Interviewer: A tyrosine on a helix flanks the strand edge that forms this site on a YcfA family protein from Candidatus Bipolaricaulota. The target reads: MLSKNLKKRLAKLKRNPKHVRFDQLDALLRAAGFTLRGVHGSHYYYKRGKKLITLVKPHGGRKFCAPQDVKDLVRYLEHEVNSHEEEL

The starting minibinder reads: MNYIELLKDEALTVIFKLDEKLPFGTFKKEVSEKELGEYIVEVAKIAKERGFSGPIIYDFEYN

Co-folded model of the target and the binder:
Amino acid sequence: MLSKNLKKRLAKLKRNPKHVRFDQLDALLRAAGFTLRGVHGSHYYYKRGKKLITLVKPHGGRKFCAPQDVKDLVRYLEHEVNSHEEEL
Amino acid sequence: MNYIELLKDEALTVIFKLDEKLPFGTFKKEVSEKELGEYIVEVAKIAKERGFSGPIIYDFEYN
Repeated sequence: MLSKNLKKRLAKLKRNPKHVRFDQLDALLRAAGFTLRGVHGSHYYYKRGKKLITLVKPHGGRKFCAPQDVKDLVRYLEHEVNSHEEEL
Repeated sequence: MNYIELLKDEALTVIFKLDEKLPFGTFKKEVSEKELGEYIVEVAKIAKERGFSGPIIYDFEYN
């Protein structure tokens, strides 16, 4: 069951997708029930059931994930959270 | 090679970037656990060449 805390974290990232570190997105996916399945180069891939999702870790001296990647991930996870709650 | 057809054959779904073409027909490609990482990177490269750089979501089954 996704927590109320996860929904608050998603809303916060949606409002401010800049200056988001990779560790924040990693923690977000783990809180959403994904587990890290593997890493290849800068690509981290996470698994939950029959779903697999990828993230790109910032490299080349960059500290933050691309804001669009943050937005896309947040939108996906919001959809998953809302769909699960509606089923209940 | 048709860029869109390749993505459909790989069962790629980009929830936020492909809403106007939803749903894609999906063909499951069998990829071993050892090849999964290389496959993910190759797909990301193809998607980037086609203008997509965000997270990629795969549906898959274990054999």

Designer: That is the target's Y76. The binder's fourth strand pairs with target K50 to T54, and its helix lies across target H40, H43 and Y45. All structures and binding outcomes here are computed, with none checked by experiment.

Interviewer: We begin with binder replacements K17T, G37E, F52Y and P55E. What do the originals touch?

Designer: Loop residue P55 meets target I53, D69, D72 and L73. G37 grazes target H40 and Y45, F52 grazes D72, and K17 has no lasting partner. The set is predicted to be severely damaging, leaving no reliable placement. Glutamate near two aspartates may be repelled.

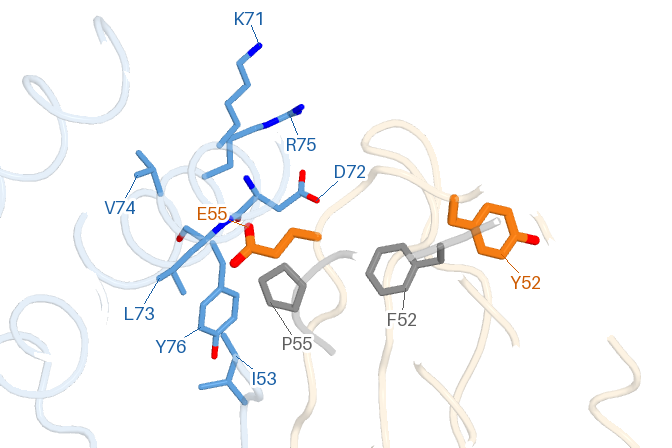
P55E and F52Y are overlaid on the earlier pose near target D72 and L73, with old side chains gray, new ones orange and target residues blue. In every panel, a dashed line is a polar contact in that particular model; a bond that most other predictions lack is treated as absent in the text.

Interviewer: What about F16Y, V41P and D59S?

Designer: V41 rests against target H40 and H43, D59 forms a salt bridge with target K51, and F16 contacts nothing consistently. This ranks far lower, and its binding mode is uncertain. Proline may disrupt the helix.

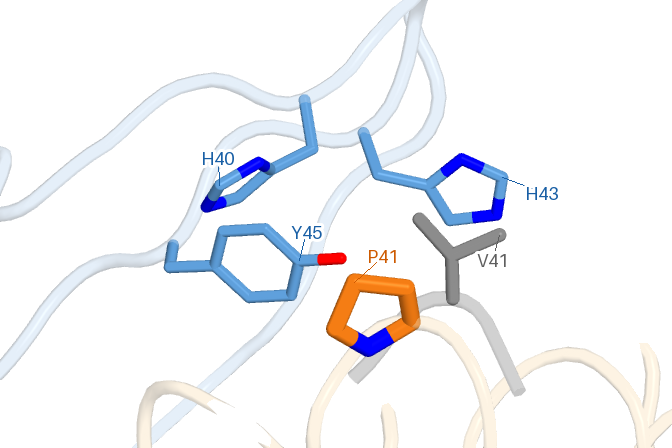
V41P is shown with target H40, H43 and Y45.

Interviewer: And G37A with R50H, both in the helix?

Designer: G37 only brushes the target, and R50 has no regular partner. The pair is a much better predicted binder and becomes the working design. A37 sits against target H40, while H50 stays unengaged. The pose shifts, bringing binder F52 against target D72 and Y58 against T54. Alanine plausibly adds packing and steadies the helix, though neither replacement is isolated.

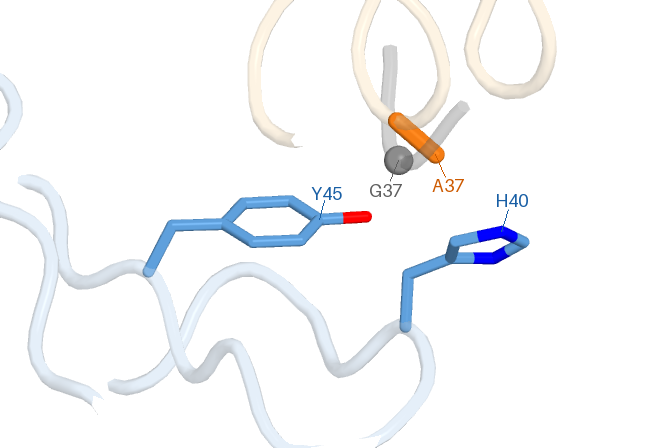
G37A is shown with target H40 and Y45.

Interviewer: From there, K17R and F52Y?

Designer: K17 is unengaged, while F52 leans on target D72. The variant ranks lower. Neither new residue holds a contact, and binder L36, A37 and V41 lose helix contacts. The added hydroxyl may fit poorly.

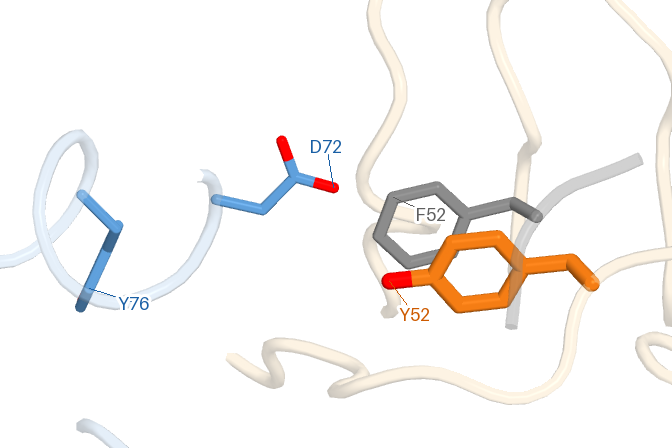
F52Y is shown with target D72 and Y76.

Interviewer: How do E33D, F52W, G54N and D59N fare?

Designer: E33 and D59 form salt bridges with target R37 and K51. F52 meets target D72, and G54 skims T54 and D69. The prediction is a far poorer binder without a dependable pose. Weakened charge pairs or a crowded loop could be responsible.

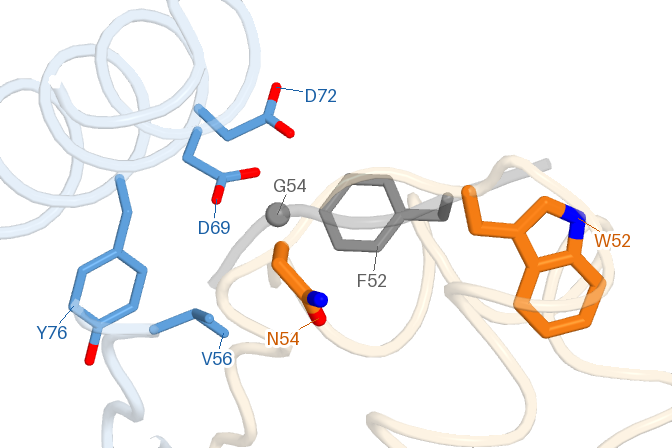
G54N and F52W are shown with target D69 and D72.

Interviewer: Next come I40T and Y58W.

Designer: I40 lies against target Y45 and T54. Y58 pairs with the backbone of target L52 and touches L52 and T54. These rank much lower. T40 meets target H43 and Y45, and W58 hydrogen-bonds to T54, but binder I56 loses one of its bonds there. A polar residue at 40 or a larger ring at 58 may unsettle the packing.

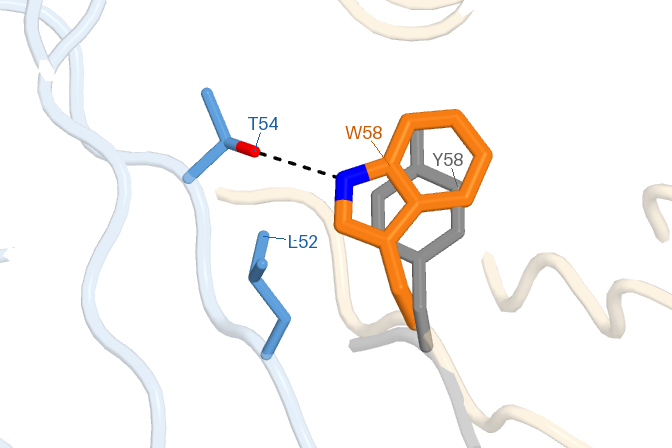
Y58W is shown with target L52 and T54.

Interviewer: What happens with P23M and F60A?

Designer: P23 grazes target Y76. F60 covers target K47, K50 and L52 and pairs with K50's backbone. The step is predicted to be tolerated, and the working design stays. M23 is unengaged and A60 keeps only side contact with K50, so the ring seems dispensable.

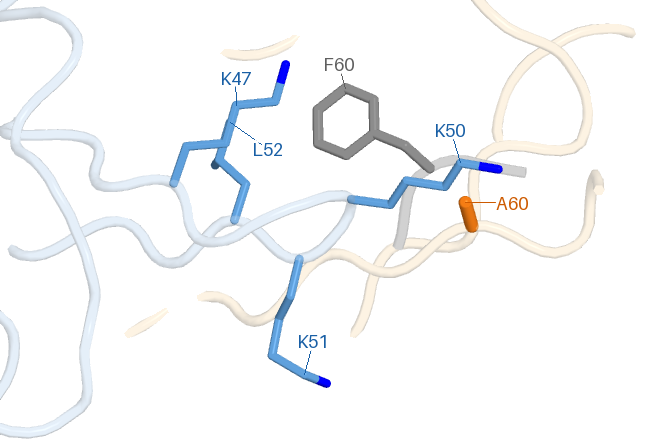
F60A is shown with target K47, K50 and L52.

Interviewer: Take L22Y, F52K, S53T and G54M.

Designer: L22 touches target R75, and F52 touches D72. S53 and G54 skim target D69, with G54 also near T54. The ranking falls steeply. Y22 adds target D72 and T53 reaches Q68, but K52 finds no partner and M54 makes only glancing contact. Binder I56 again loses a bond to target T54, perhaps because the loop needs glycine's flexibility.

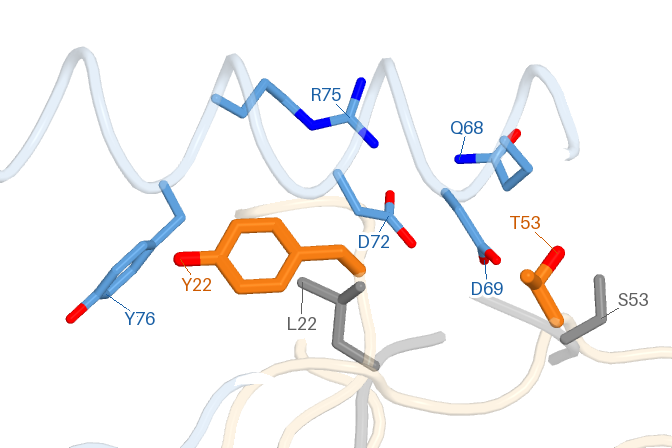
L22Y and S53T are shown with target Q68, D72 and R75.

Interviewer: And A44F, S53N and I56D?

Designer: A44 brushes target H43, S53 brushes D69, and I56 bonds through its backbone to T54. This is predicted to be highly damaging, with no trustworthy complex. Aspartate favors strands poorly and may weaken the pairing.

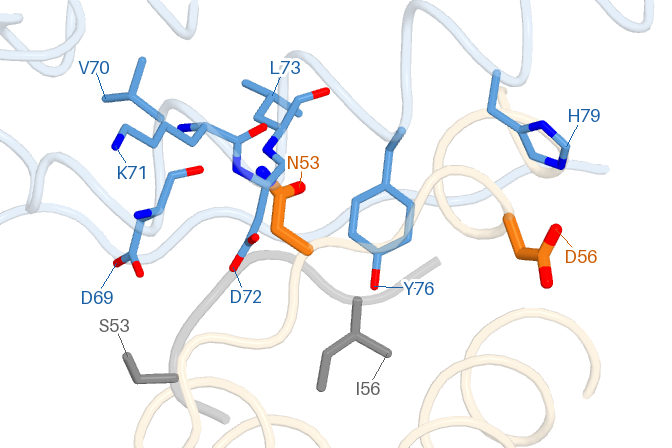
I56D and S53N are overlaid on the earlier pose near target D69, D72 and L73.

Interviewer: Suppose we make E20P and E33D.

Designer: Loop residue E20 grazes target R75, and E33 pairs with target R37. The result ranks far lower and cannot be placed reliably. Aspartate may be too short for the salt bridge, or proline may distort the loop.

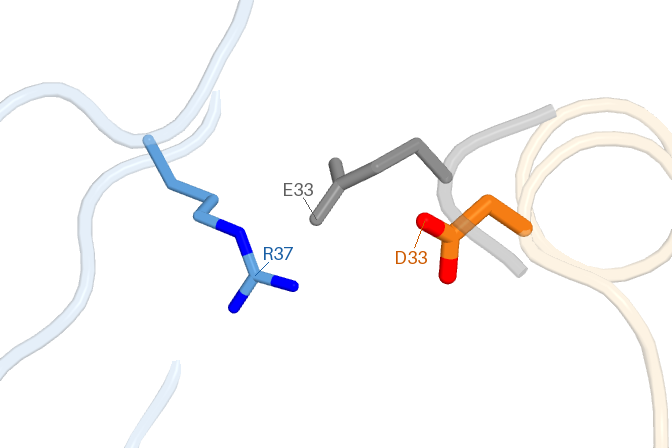
E33D is overlaid on the earlier pose beside target R37.

Interviewer: What of P23L, F52L and P55S?

Designer: P23 skims target Y76, F52 meets D72, and P55 now contacts D69, D72, L73 and Y76. The ranking holds about level, so nothing is carried forward. Neither leucine engages, but S55 hydrogen-bonds to target D69's backbone and binder S53 to target D72. Those bonds may offset the lost packing.

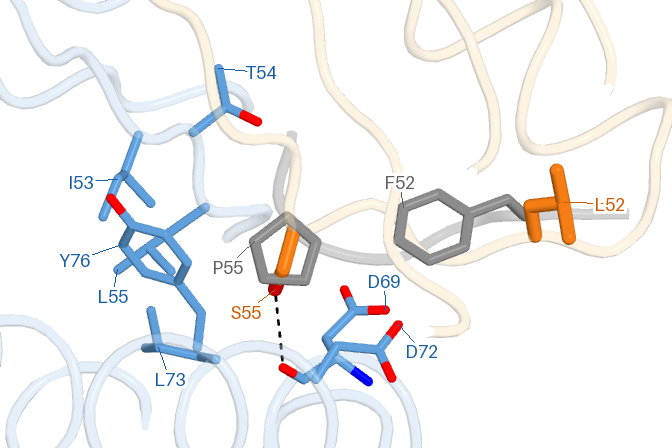
P55S and F52L are shown with target D69, D72 and L73.

Interviewer: Then E20D, I40L and I56V?

Designer: E20 lies near target R75, I40 against Y45 and T54, and I56 pairs with T54. They give a much poorer predicted binder. D20 and V56 keep those contacts, while L40 trades target T54 for L52. Neighboring helix contacts vanish, but they also do in the tolerated F60A step, so contacts leave this drop unexplained.

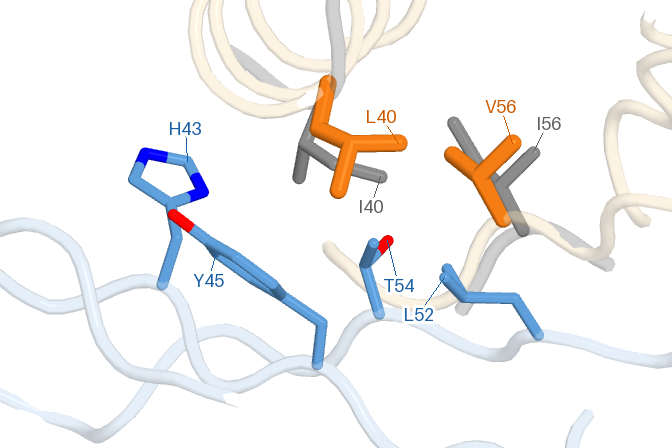
I40L and I56V are shown with target Y45, L52 and T54.

Interviewer: How about L22H and F24V, in the third strand?

Designer: L22 rests on target R75, and F24 on Y76. Both together are predicted to be tolerated, without displacing the working design. H22 only brushes target Y76 and V24 disengages, suggesting these contacts are peripheral.

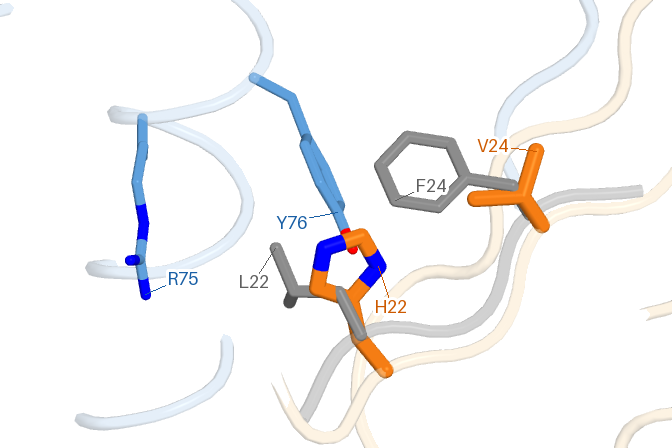
L22H and F24V are shown with target R75 and Y76.

Interviewer: Consider L22N, I40V, I56V and Y58L.

Designer: L22 meets target R75, and I40 meets Y45 and T54. I56 and Y58 pair with target T54 and L52. This ranks far lower, with no credible pose. Shrinking several central side chains may leave the interface underfilled.

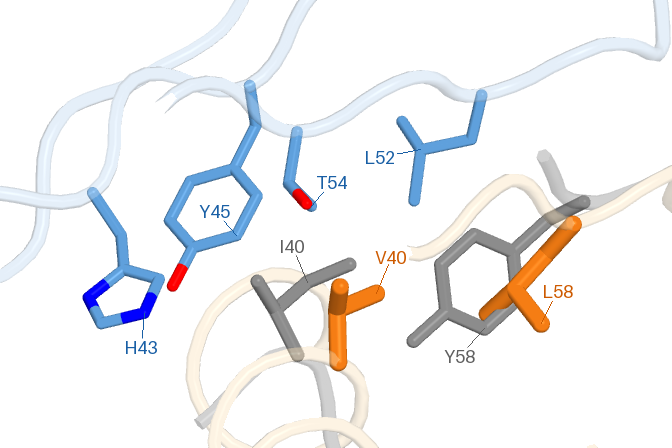
I40V and Y58L are shown with target Y45, L52 and T54.

Interviewer: And L22A, F60L and Y62M?

Designer: L22 touches target R75, F60 spans K47, K50 and L52, and Y62 has a backbone bond to K50. The ranking scarcely moves, and the working design stands. A22 grazes target Y76 and M62 disengages. L60 preserves phenylalanine's contacts, so leucine apparently serves here.

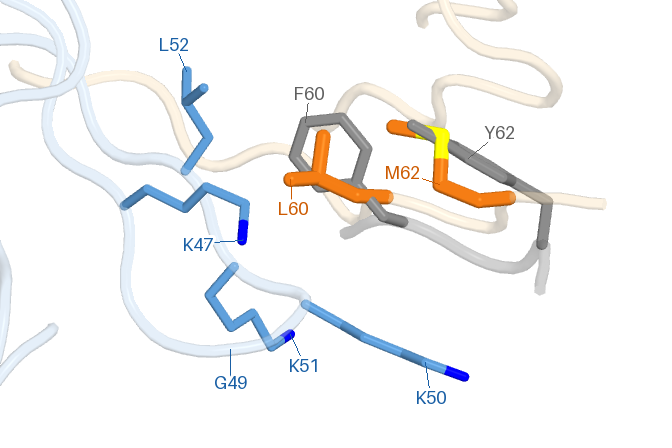
F60L and Y62M are shown with target K47, K50 and L52.

Interviewer: What do P23V, P55I and D59V do?

Designer: P23 grazes target Y76, P55 sits among D69, D72, L73 and Y76, and D59 pairs with K51. The trio is predicted to be advantageous and becomes the working design. I55 contacts target D69, D72 and L73, V23 is unengaged, and V59 gives up the salt bridge. Binder K21 and G54 gain backbone bonds to target R75 and D69. Isoleucine may suit this partly nonpolar patch, and valine favors strands, but the credit is shared.

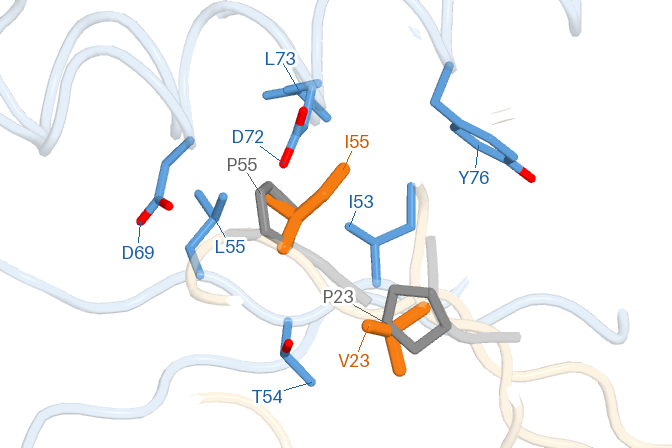
P55I and P23V are shown with target D69, D72, L73 and Y76.

Interviewer: On that background, F16Y, K17R, E20R and E61D?

Designer: Only E20 has a lasting contact, now a backbone bond to target R75. This is a better predicted binder, and all four are kept. R20 retains the bond and reaches target H79, while the others stay unengaged. Arginine's reach may help, though it is not tried alone.

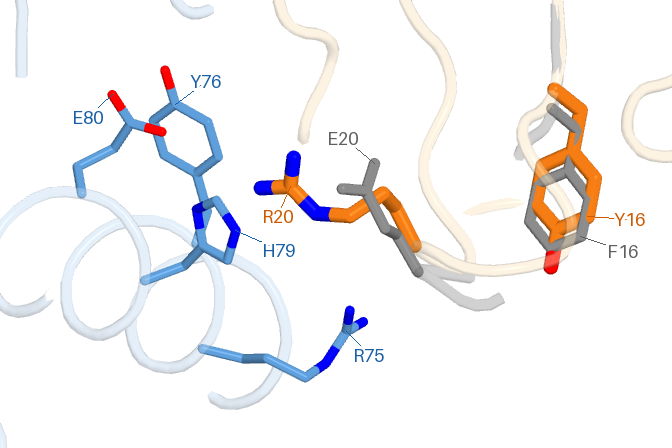
E20R and F16Y are shown with target R75 and H79.

Interviewer: Which design comes out best?

Designer: That last one, which ranks far above the start and has a confidently predicted interface: MNYIELLKDEALTVIYRLDRKLVFGTFKKEVSEKELAEYIVEVAKIAKEHGFSGIIIYVFDYN

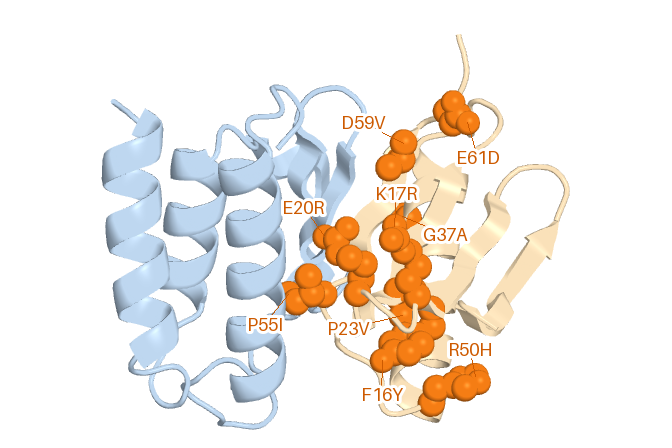
The final complex shows the target in pale blue, the binder in pale orange and side chains differing from the start as orange spheres.

Interviewer: So what does this target want?

Designer: The predictions favor backbone pairing from binder I56 and Y58 to target T54 and L52, with I57 against target I53 and Y76. On the binder's helix, they favor alanine at 37 and valine at 41 beside target H40, isoleucine at 40 against Y45, and glutamate at 33 reaching R37. In its loops, they favor glycine at 54, isoleucine at 55 by target L73, and arginine at 20 by H79.

Binder positions 22 to 24, 60 and 62 look more forgiving, and the salt bridge at 59 is expendable. The predictions disfavor proline in the helix, acids at 55 or 56, bulk at 54, a shorter side chain at 33 and replacements at 40, although each of those warnings comes from combined replacements.